# A nanobody against the helical face of a YlbF family regulator

A surface that mixes exposed hydrocarbon with charge poses a chemical problem: a binder must cover the greasy side chains without stripping water from charged groups it cannot pair. This site, on a YlbF family regulator from a Tissierellia bacterium, was such a surface, with phenylalanines and methionines set among arginines, glutamates and glutamines along two helical stretches. Every structure and binding outcome described here came from computation, and nothing was measured.

Target sequence: MNPYDKARELKTAIELSQDYKKFNEAKEKLEEDKAASEMVEDFREKQFDLQRRQMLGEELGQEEMDKVQELYSILSMNKIAAEYLAAEFSYARLMQDISEILAELME

Starting nanobody: EVKLVESGGGLVQPGGSLRLSCAASGSIFSLYIMGWYRQTPGKQRDLVADISPSGRMNYGDSVKGRFTISRDNTKNTVYLQMNSLKPEDTAVYYCYGLTILQNAYWGQGTQVTVSS

In silico complex, binder last:
């Protein structure tokens, strides 16, 4: 049993997965819809601004975190934006899970 | 497992330029924002710059107009062009990455020293 053959089989399994397919389909739809794209970008900007400020040592109040959750609630009413975020999250979890399996060999 | 490797630091005279690079290995999907912060001993971390996959840039106030960040998504690499360097820019520069899963990663840092 050849590790290189199994690695290529894994790549193919990922490419054939529903997570990979749904992510790429949702991404294409998002890129064709400027309003939805701007909503997702604005949401990500706010989300990462908070994360960046925490990384730099700033203490954030509950009100600032509530604003990001409110933006997410508004965004969820846009079907294209909501499907993209859900698909992106599921695909990111798949890739993280696979990376953690391989990381056991690198410990 | 994401690894960030910085390069390009060094000693430079005031008014000089340096170009930093940070290469990420591992899952490209997990690093949505890539960028730089810097730290001088005894001081708070200072945002330098970061950039999203779409190219939206964010700069710290002290470096606006002097530093330029750019990104090559095909190589998982971010670049920082630092011009008009000042002694106040002396610091360890850390590459960092932020994910949509709310994880943060950073490298070991590269020393930049601006001195006569």

Residues are numbered sequentially along each chain, not by an antibody scheme. Substitutions always belong to the binder, and each mutant was built on and compared with the reference, the best design up to that point.

At the start, the nanobody's I33 and L98 lay against target F48, while its Y37, R45 and Y96 gathered around target M55. In CDR2, D50 and R56 formed salt bridges with target R52 and E45, respectively. The CDR3 residues I100 and L101 reached the other stretch, around target A92.

## CDR1 and the tip of CDR3

The first mutant was F29→L/I100→V. In CDR1, F29 had no persistent contact, whereas I100 rested on target R44, E88 and A92. Predicted binding was stronger, and this became the reference. V100 kept R44 and E88, L29 met target Q96, and the neighbouring I28 gained target I98, S99 and L102. The smaller side chains may have let CDR1 settle against the helix, though their contributions could not be separated.

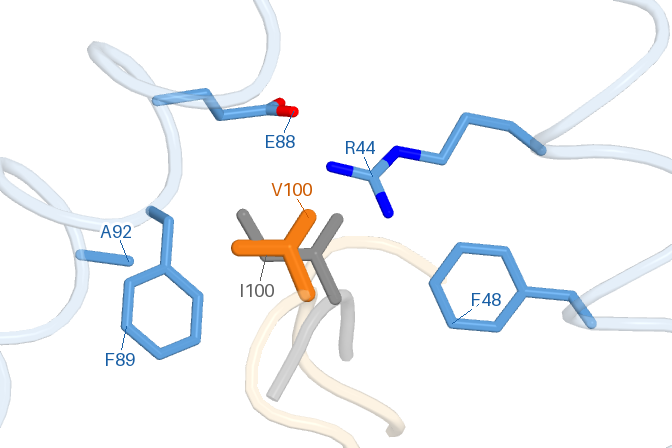
I100→V among target R44, F48, E88, F89 and A92, with the old side chain gray, the new one orange and target residues blue. Dashes in these pictures mark polar contacts in a single prediction; only those that persist from model to model count as bonds in the text.

G26→I/Y32→V altered a CDR1 glycine that grazed target M106 and a tyrosine that lay on target F48. The modelled interaction got much weaker. I26 reached target S99 and M106, and binder W106 found target M55, but V32 made no lasting contact and both I28 and L29 lost packing. Losing the aromatic ring or the glycine's backbone freedom could have unsettled the loop.

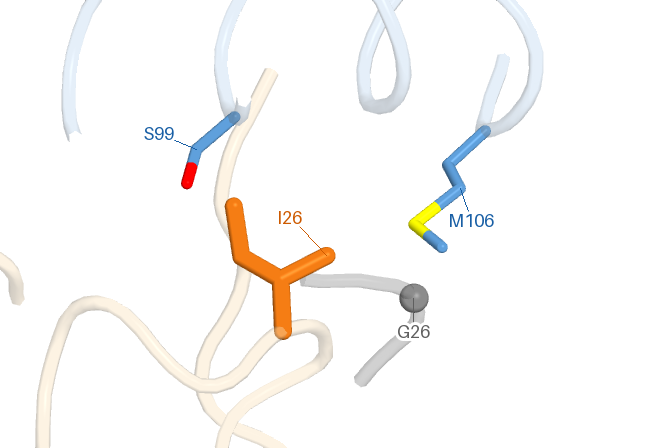
G26→I near target S99 and M106, with the old binder overlaid on the new pose.

V100→E put an acid where valine had touched target R44 and E88. It was predicted to be deleterious. The glutamate sat against the like-charged E88 and no longer packed on R44, while other contacts were traded across the interface. Repulsion was the likely cost, one that neither isoleucine nor valine had to pay.

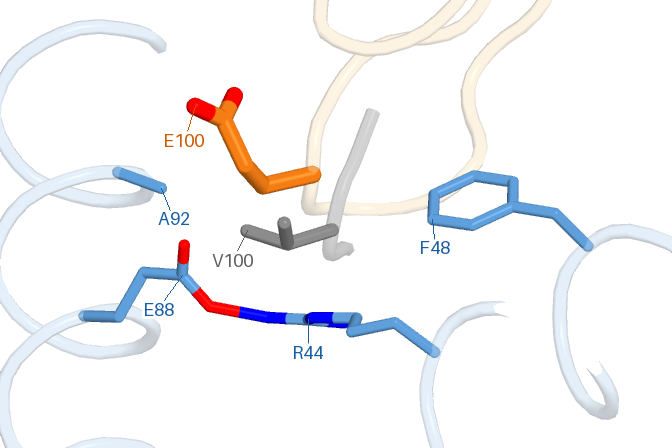
V100→E with target R44, F48, E88 and A92.

In L29→A/L101→Y, the outgoing L29 had touched target Q96, and L101 had nestled among target F89, A92, R93 and Q96. This mutant was predicted to bind far worse. The pose shifted, Y101 retained only A92, A29 had no stable partner, and I28 came away from the helix. The tyrosine may have been too bulky, the alanine too short, or both.

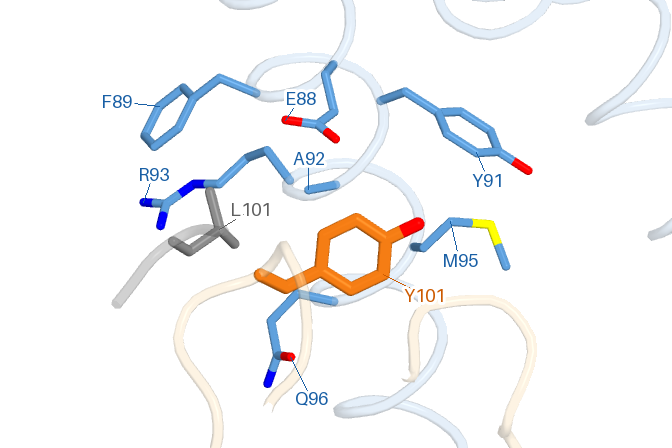
L101→Y beside target E88, F89, A92, R93 and Q96.

## The CDR1 edge

I28→L/L29→I swapped isomers at adjacent positions, where I28 had covered target I98, S99 and L102 and L29 had met target Q96. Predicted binding was weaker. L28 only brushed S99 and I29 had no regular contact. Binder L31 and Y37 gained packing, but Y32, L101 and Q102 each lost an interaction. Since composition was unchanged, side-chain branching probably altered how the loop sat.

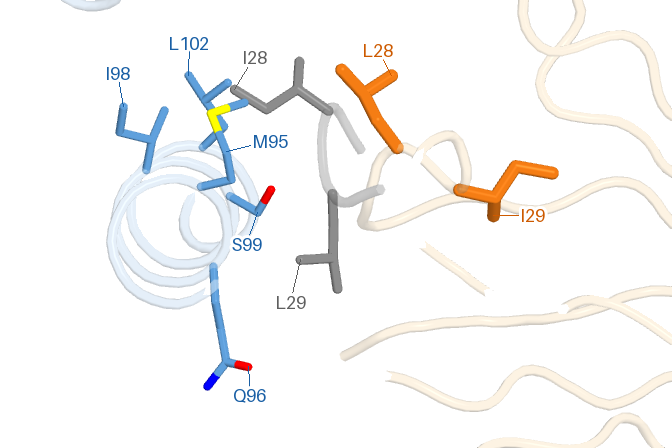
I28→L/L29→I alongside target M95, Q96, I98, S99 and L102.

I28→L/L31→P again replaced the isoleucine on target I98, S99 and L102, now together with a CDR1 leucine that had no consistent contact. The modelled interaction got stronger, and both substitutions entered the reference. Here L28 packed against target M95 and I98 and made a backbone hydrogen bond to S99, while L29 reached target A92. P31 had no steady partner either, but may have restrained the loop. The same leucine at position 28 had thus behaved differently with different neighbours.

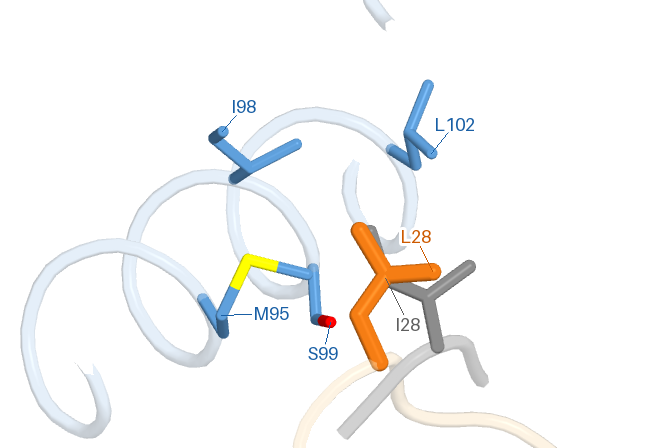
I28→L next to target M95, I98, S99 and L102.

## The surface around target R52

D50→E/R56→H changed the charged pair in CDR2, where D50 bridged to target R52 and R56 to target E41 and E45. The mutant was far inferior by the score. It adopted a different pose, with E50 hydrogen-bonded to target S90 but near the like-charged D19, and H56 against target K22, E83, A86 and A87. Glutamate is longer than aspartate, and histidine is shorter than arginine and mostly uncharged, so the original salt bridges had plausibly helped fix the orientation.

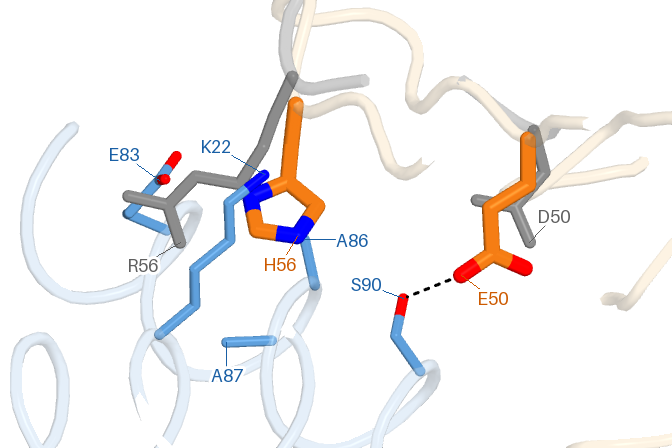
D50→E/R56→H with target K22, E83, A86, A87 and S90, the old binder overlaid on the new pose.

L98→F stood alone, at a CDR3 position that contacted target F48 and Q51. It was predicted to be beneficial and was carried forward. The phenylalanine kept those partners and added target R52 and M55, while binder L47 gained target L56. A broad ring probably filled this space better, suiting the aromatic neighbour, the methionine and the hydrocarbon stems of the polar residues.

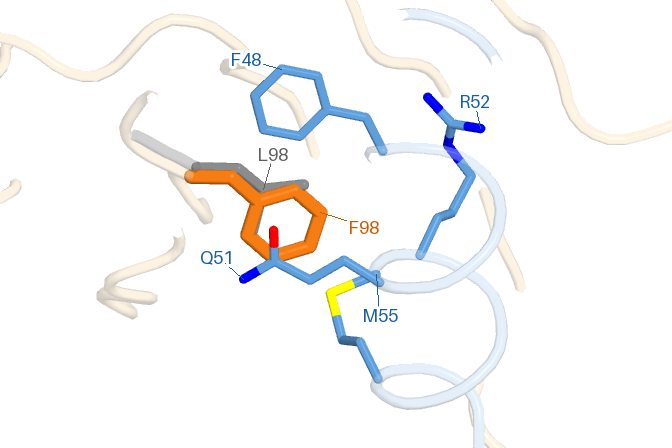
L98→F among target F48, Q51, R52 and M55.

## The flanks at target M55 and M95

L28→I restored the original residue where leucine touched target M95 and I98 and hydrogen-bonded through the backbone to S99. Predicted binding was weaker. Isoleucine made the same contacts, so these did not explain the difference, but this single substitution did show that leucine was preferred in the current background.

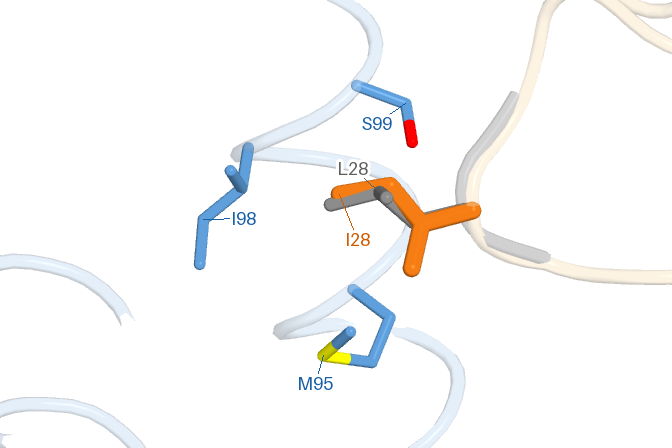
L28→I against target M95, I98 and S99.

Y96→W/N103→D changed the residue at the base of CDR3 that lay on target M55, along with an asparagine that skimmed target Q51 and Q96. The pair was predicted to be deleterious. W96 still met M55 and D103 remained peripheral, but binder L47 lost target L56 and binder N58 lost target R52. The larger ring may have nudged that face away, although the added charge could also have mattered.

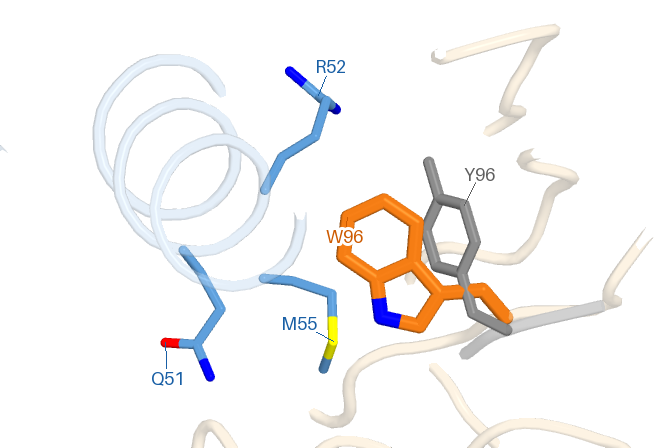
Y96→W near target Q51, R52 and M55.

L28→K introduced a charge in place of the leucine on target M95 and I98. Predicted binding was much weaker, and no reliable pose emerged. That nonpolar patch presumably offered nothing to compensate for removing water from a lysine amine.

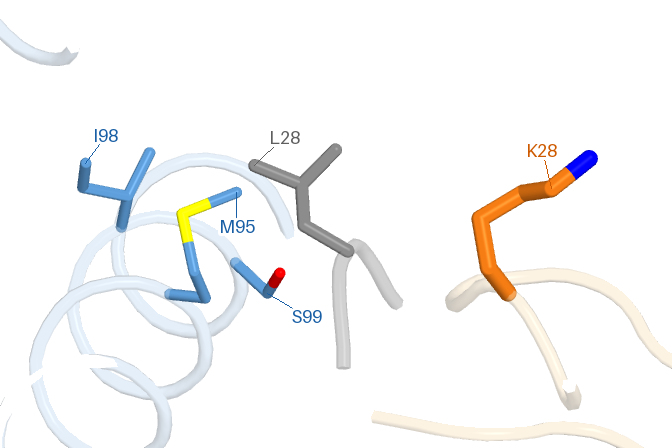
L28→K by target M95, I98 and S99, with the mutant overlaid on the earlier design's pose.

L101→V/Q102→T shortened adjacent CDR3 residues. L101 had touched target F89, A92, R93 and Q96, while Q102 had packed on target Q47 and made a backbone hydrogen bond to Q51. The modelled interaction weakened sharply. V101 lost R93, and T102 gave up both Q47 and the hydrogen bond. Binder Y37 and A104 gained contacts as L47 and N58 lost some. Shorter, β-branched residues probably could not span the same surface.

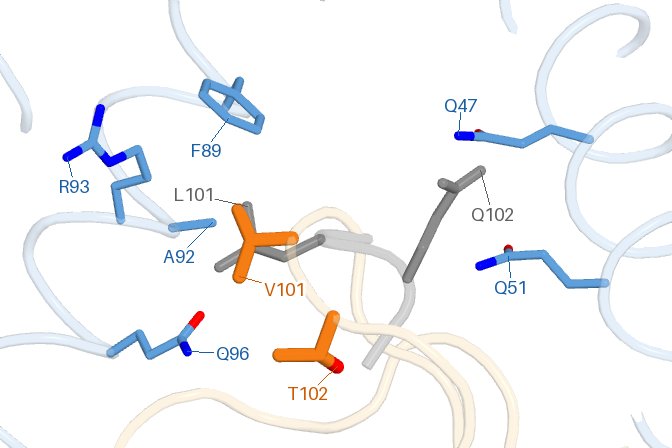
L101→V/Q102→T with target Q47, Q51, F89, A92, R93 and Q96.

Y96→I/Y105→W replaced the tyrosines at either end of CDR3, the first resting on target M55 and the second just reaching target Q96. This mutant was predicted to bind much worse. Its placement was too uncertain for contacts to be read, though losing a flat ring against the methionine was one possible cause.

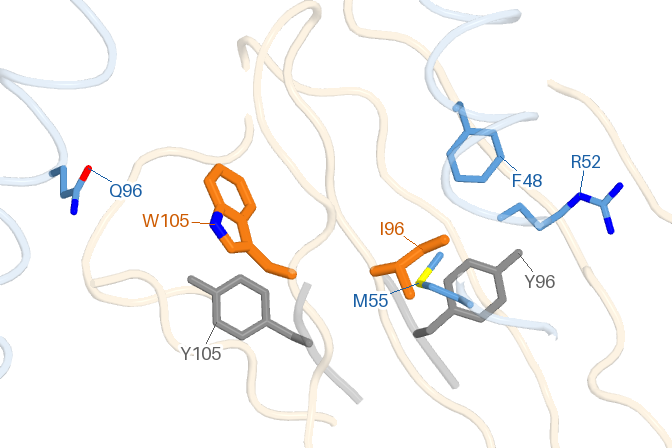
Y96→I/Y105→W with target F48, R52, M55 and Q96.

Y96→H/Y105→F exchanged the same tyrosines, by target M55 and Q96, for other aromatic rings. It was greatly inferior by the score, again without a dependable pose. Aromaticity alone was therefore not enough for this pair. Tyrosine's size or hydroxyl may have mattered, but neither position was changed by itself.

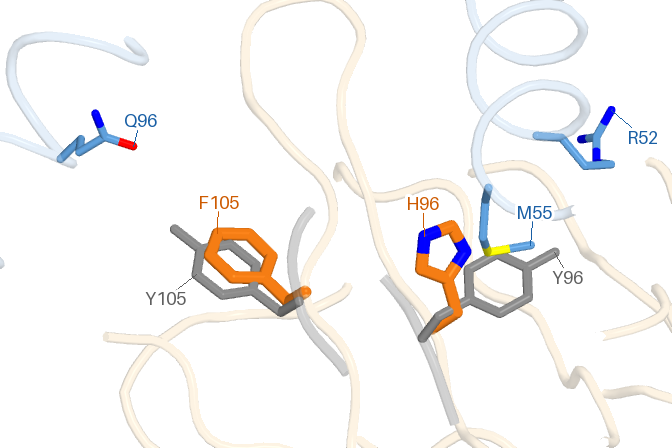
Y96→H/Y105→F near target R52, M55 and Q96, with the mutant overlaid on the earlier design's pose.

L28→S/D50→W removed both the leucine on target M95 and I98 and the aspartate paired with target R52. The combination was predicted to be strongly deleterious, and the nanobody could not be placed with confidence. Serine offers little nonpolar surface and tryptophan cannot form a salt bridge, so either might have been responsible.

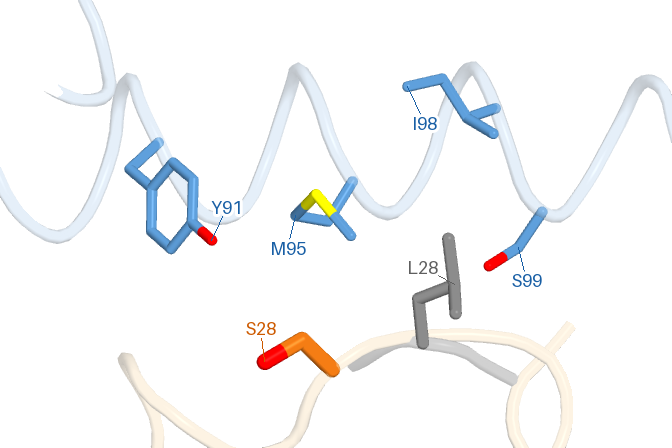
L28→S beside target Y91, M95, I98 and S99.

L29→M/T99→L changed the CDR1 leucine on target A92 and a CDR3 threonine at the margin of target F48. Predicted binding was far weaker. With no trustworthy pose, the cause remained open, although a more flexible residue at 29 or a bulkier one at 99 could have disturbed the loops.

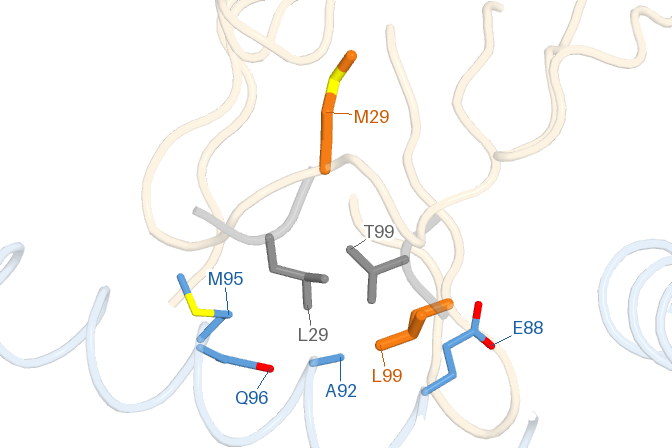
L29→M/T99→L with target E88, A92, M95 and Q96.

## Beside target F48 and Q96

I33→L swapped isomers at a CDR1 position that packed on target F48. It was predicted to be roughly neutral, and the reference kept isoleucine. L33 also lay on F48, suggesting that this contact was less sensitive to branching than the one at position 28.

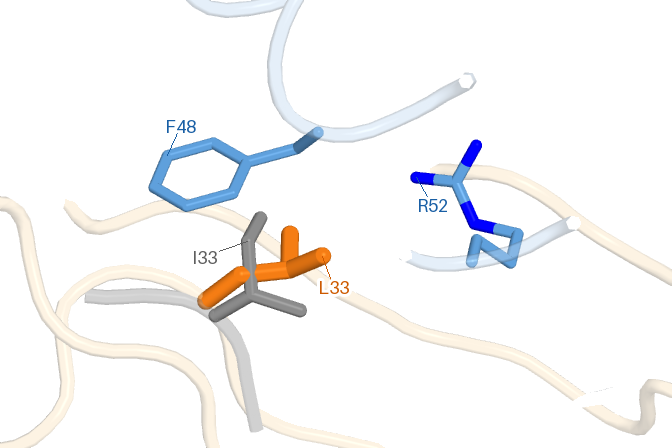
I33→L next to target F48 and R52.

T99→S/Y105→R altered CDR3 residues that made only glancing contact with target F48 and Q96, respectively. The modelled interaction got much weaker. Neither replacement held a contact, but such small losses hardly explained so large a drop. The original residues may have supported the shape of the loop.

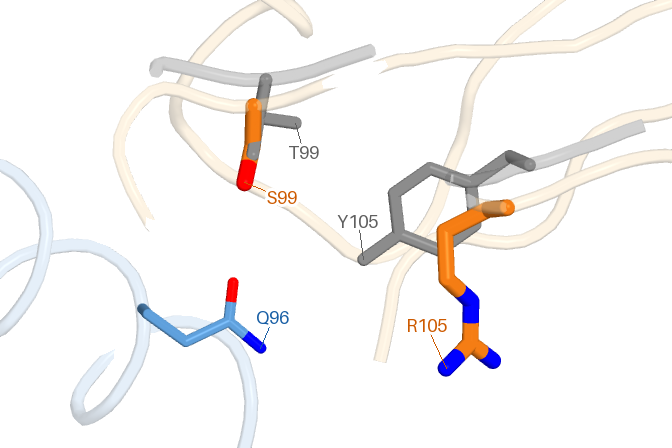
T99→S/Y105→R near target Q96.

## The assembled interface

The best design overall was the reference established by L98→F, carrying I28→L/F29→L/L31→P/L98→F/I100→V. It was predicted to bind far better than the starting nanobody, and its interface was modelled with confidence.

Final nanobody: EVKLVESGGGLVQPGGSLRLSCAASGSLLSPYIMGWYRQTPGKQRDLVADISPSGRMNYGDSVKGRFTISRDNTKNTVYLQMNSLKPEDTAVYYCYGFTVLQNAYWGQGTQVTVSS

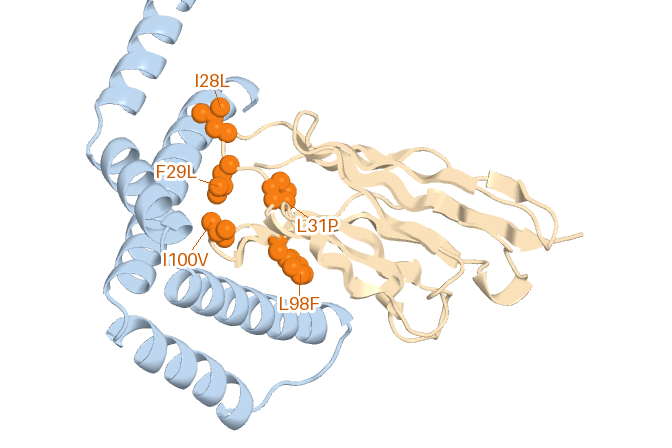
The whole final complex, with the target pale blue, the binder pale orange and side chains that differ from the start as orange spheres.

## What the target wants from a binder

The predictions favored nonpolar cover on both helical stretches. The clearest preferences came from single substitutions: phenylalanine over leucine at binder position 98, spanning target F48, Q51, R52 and M55, and leucine over isoleucine or lysine at 28, against target M95 and I98. Position 100 suited a compact, uncharged residue beside target E88, while 33 accepted either isoleucine or leucine on target F48.

Other preferences rested on paired substitutions and were less certain. The favored designs kept binder Y32 on target F48, Y96 on target M55, and L29 and L101 around target A92, with proline at 31. Their polar anchors were binder D50 to target R52, binder R56 to target E45, and binder Q102 along target Q47 and Q51.

The predictions argued against an acid next to target E88, a charge on the target's M95 and I98 patch, and disturbing the CDR2 salt bridges. They also urged caution with binder T99 and Y105, which hardly met the target, yet every mutant that changed either was predicted to bind much worse.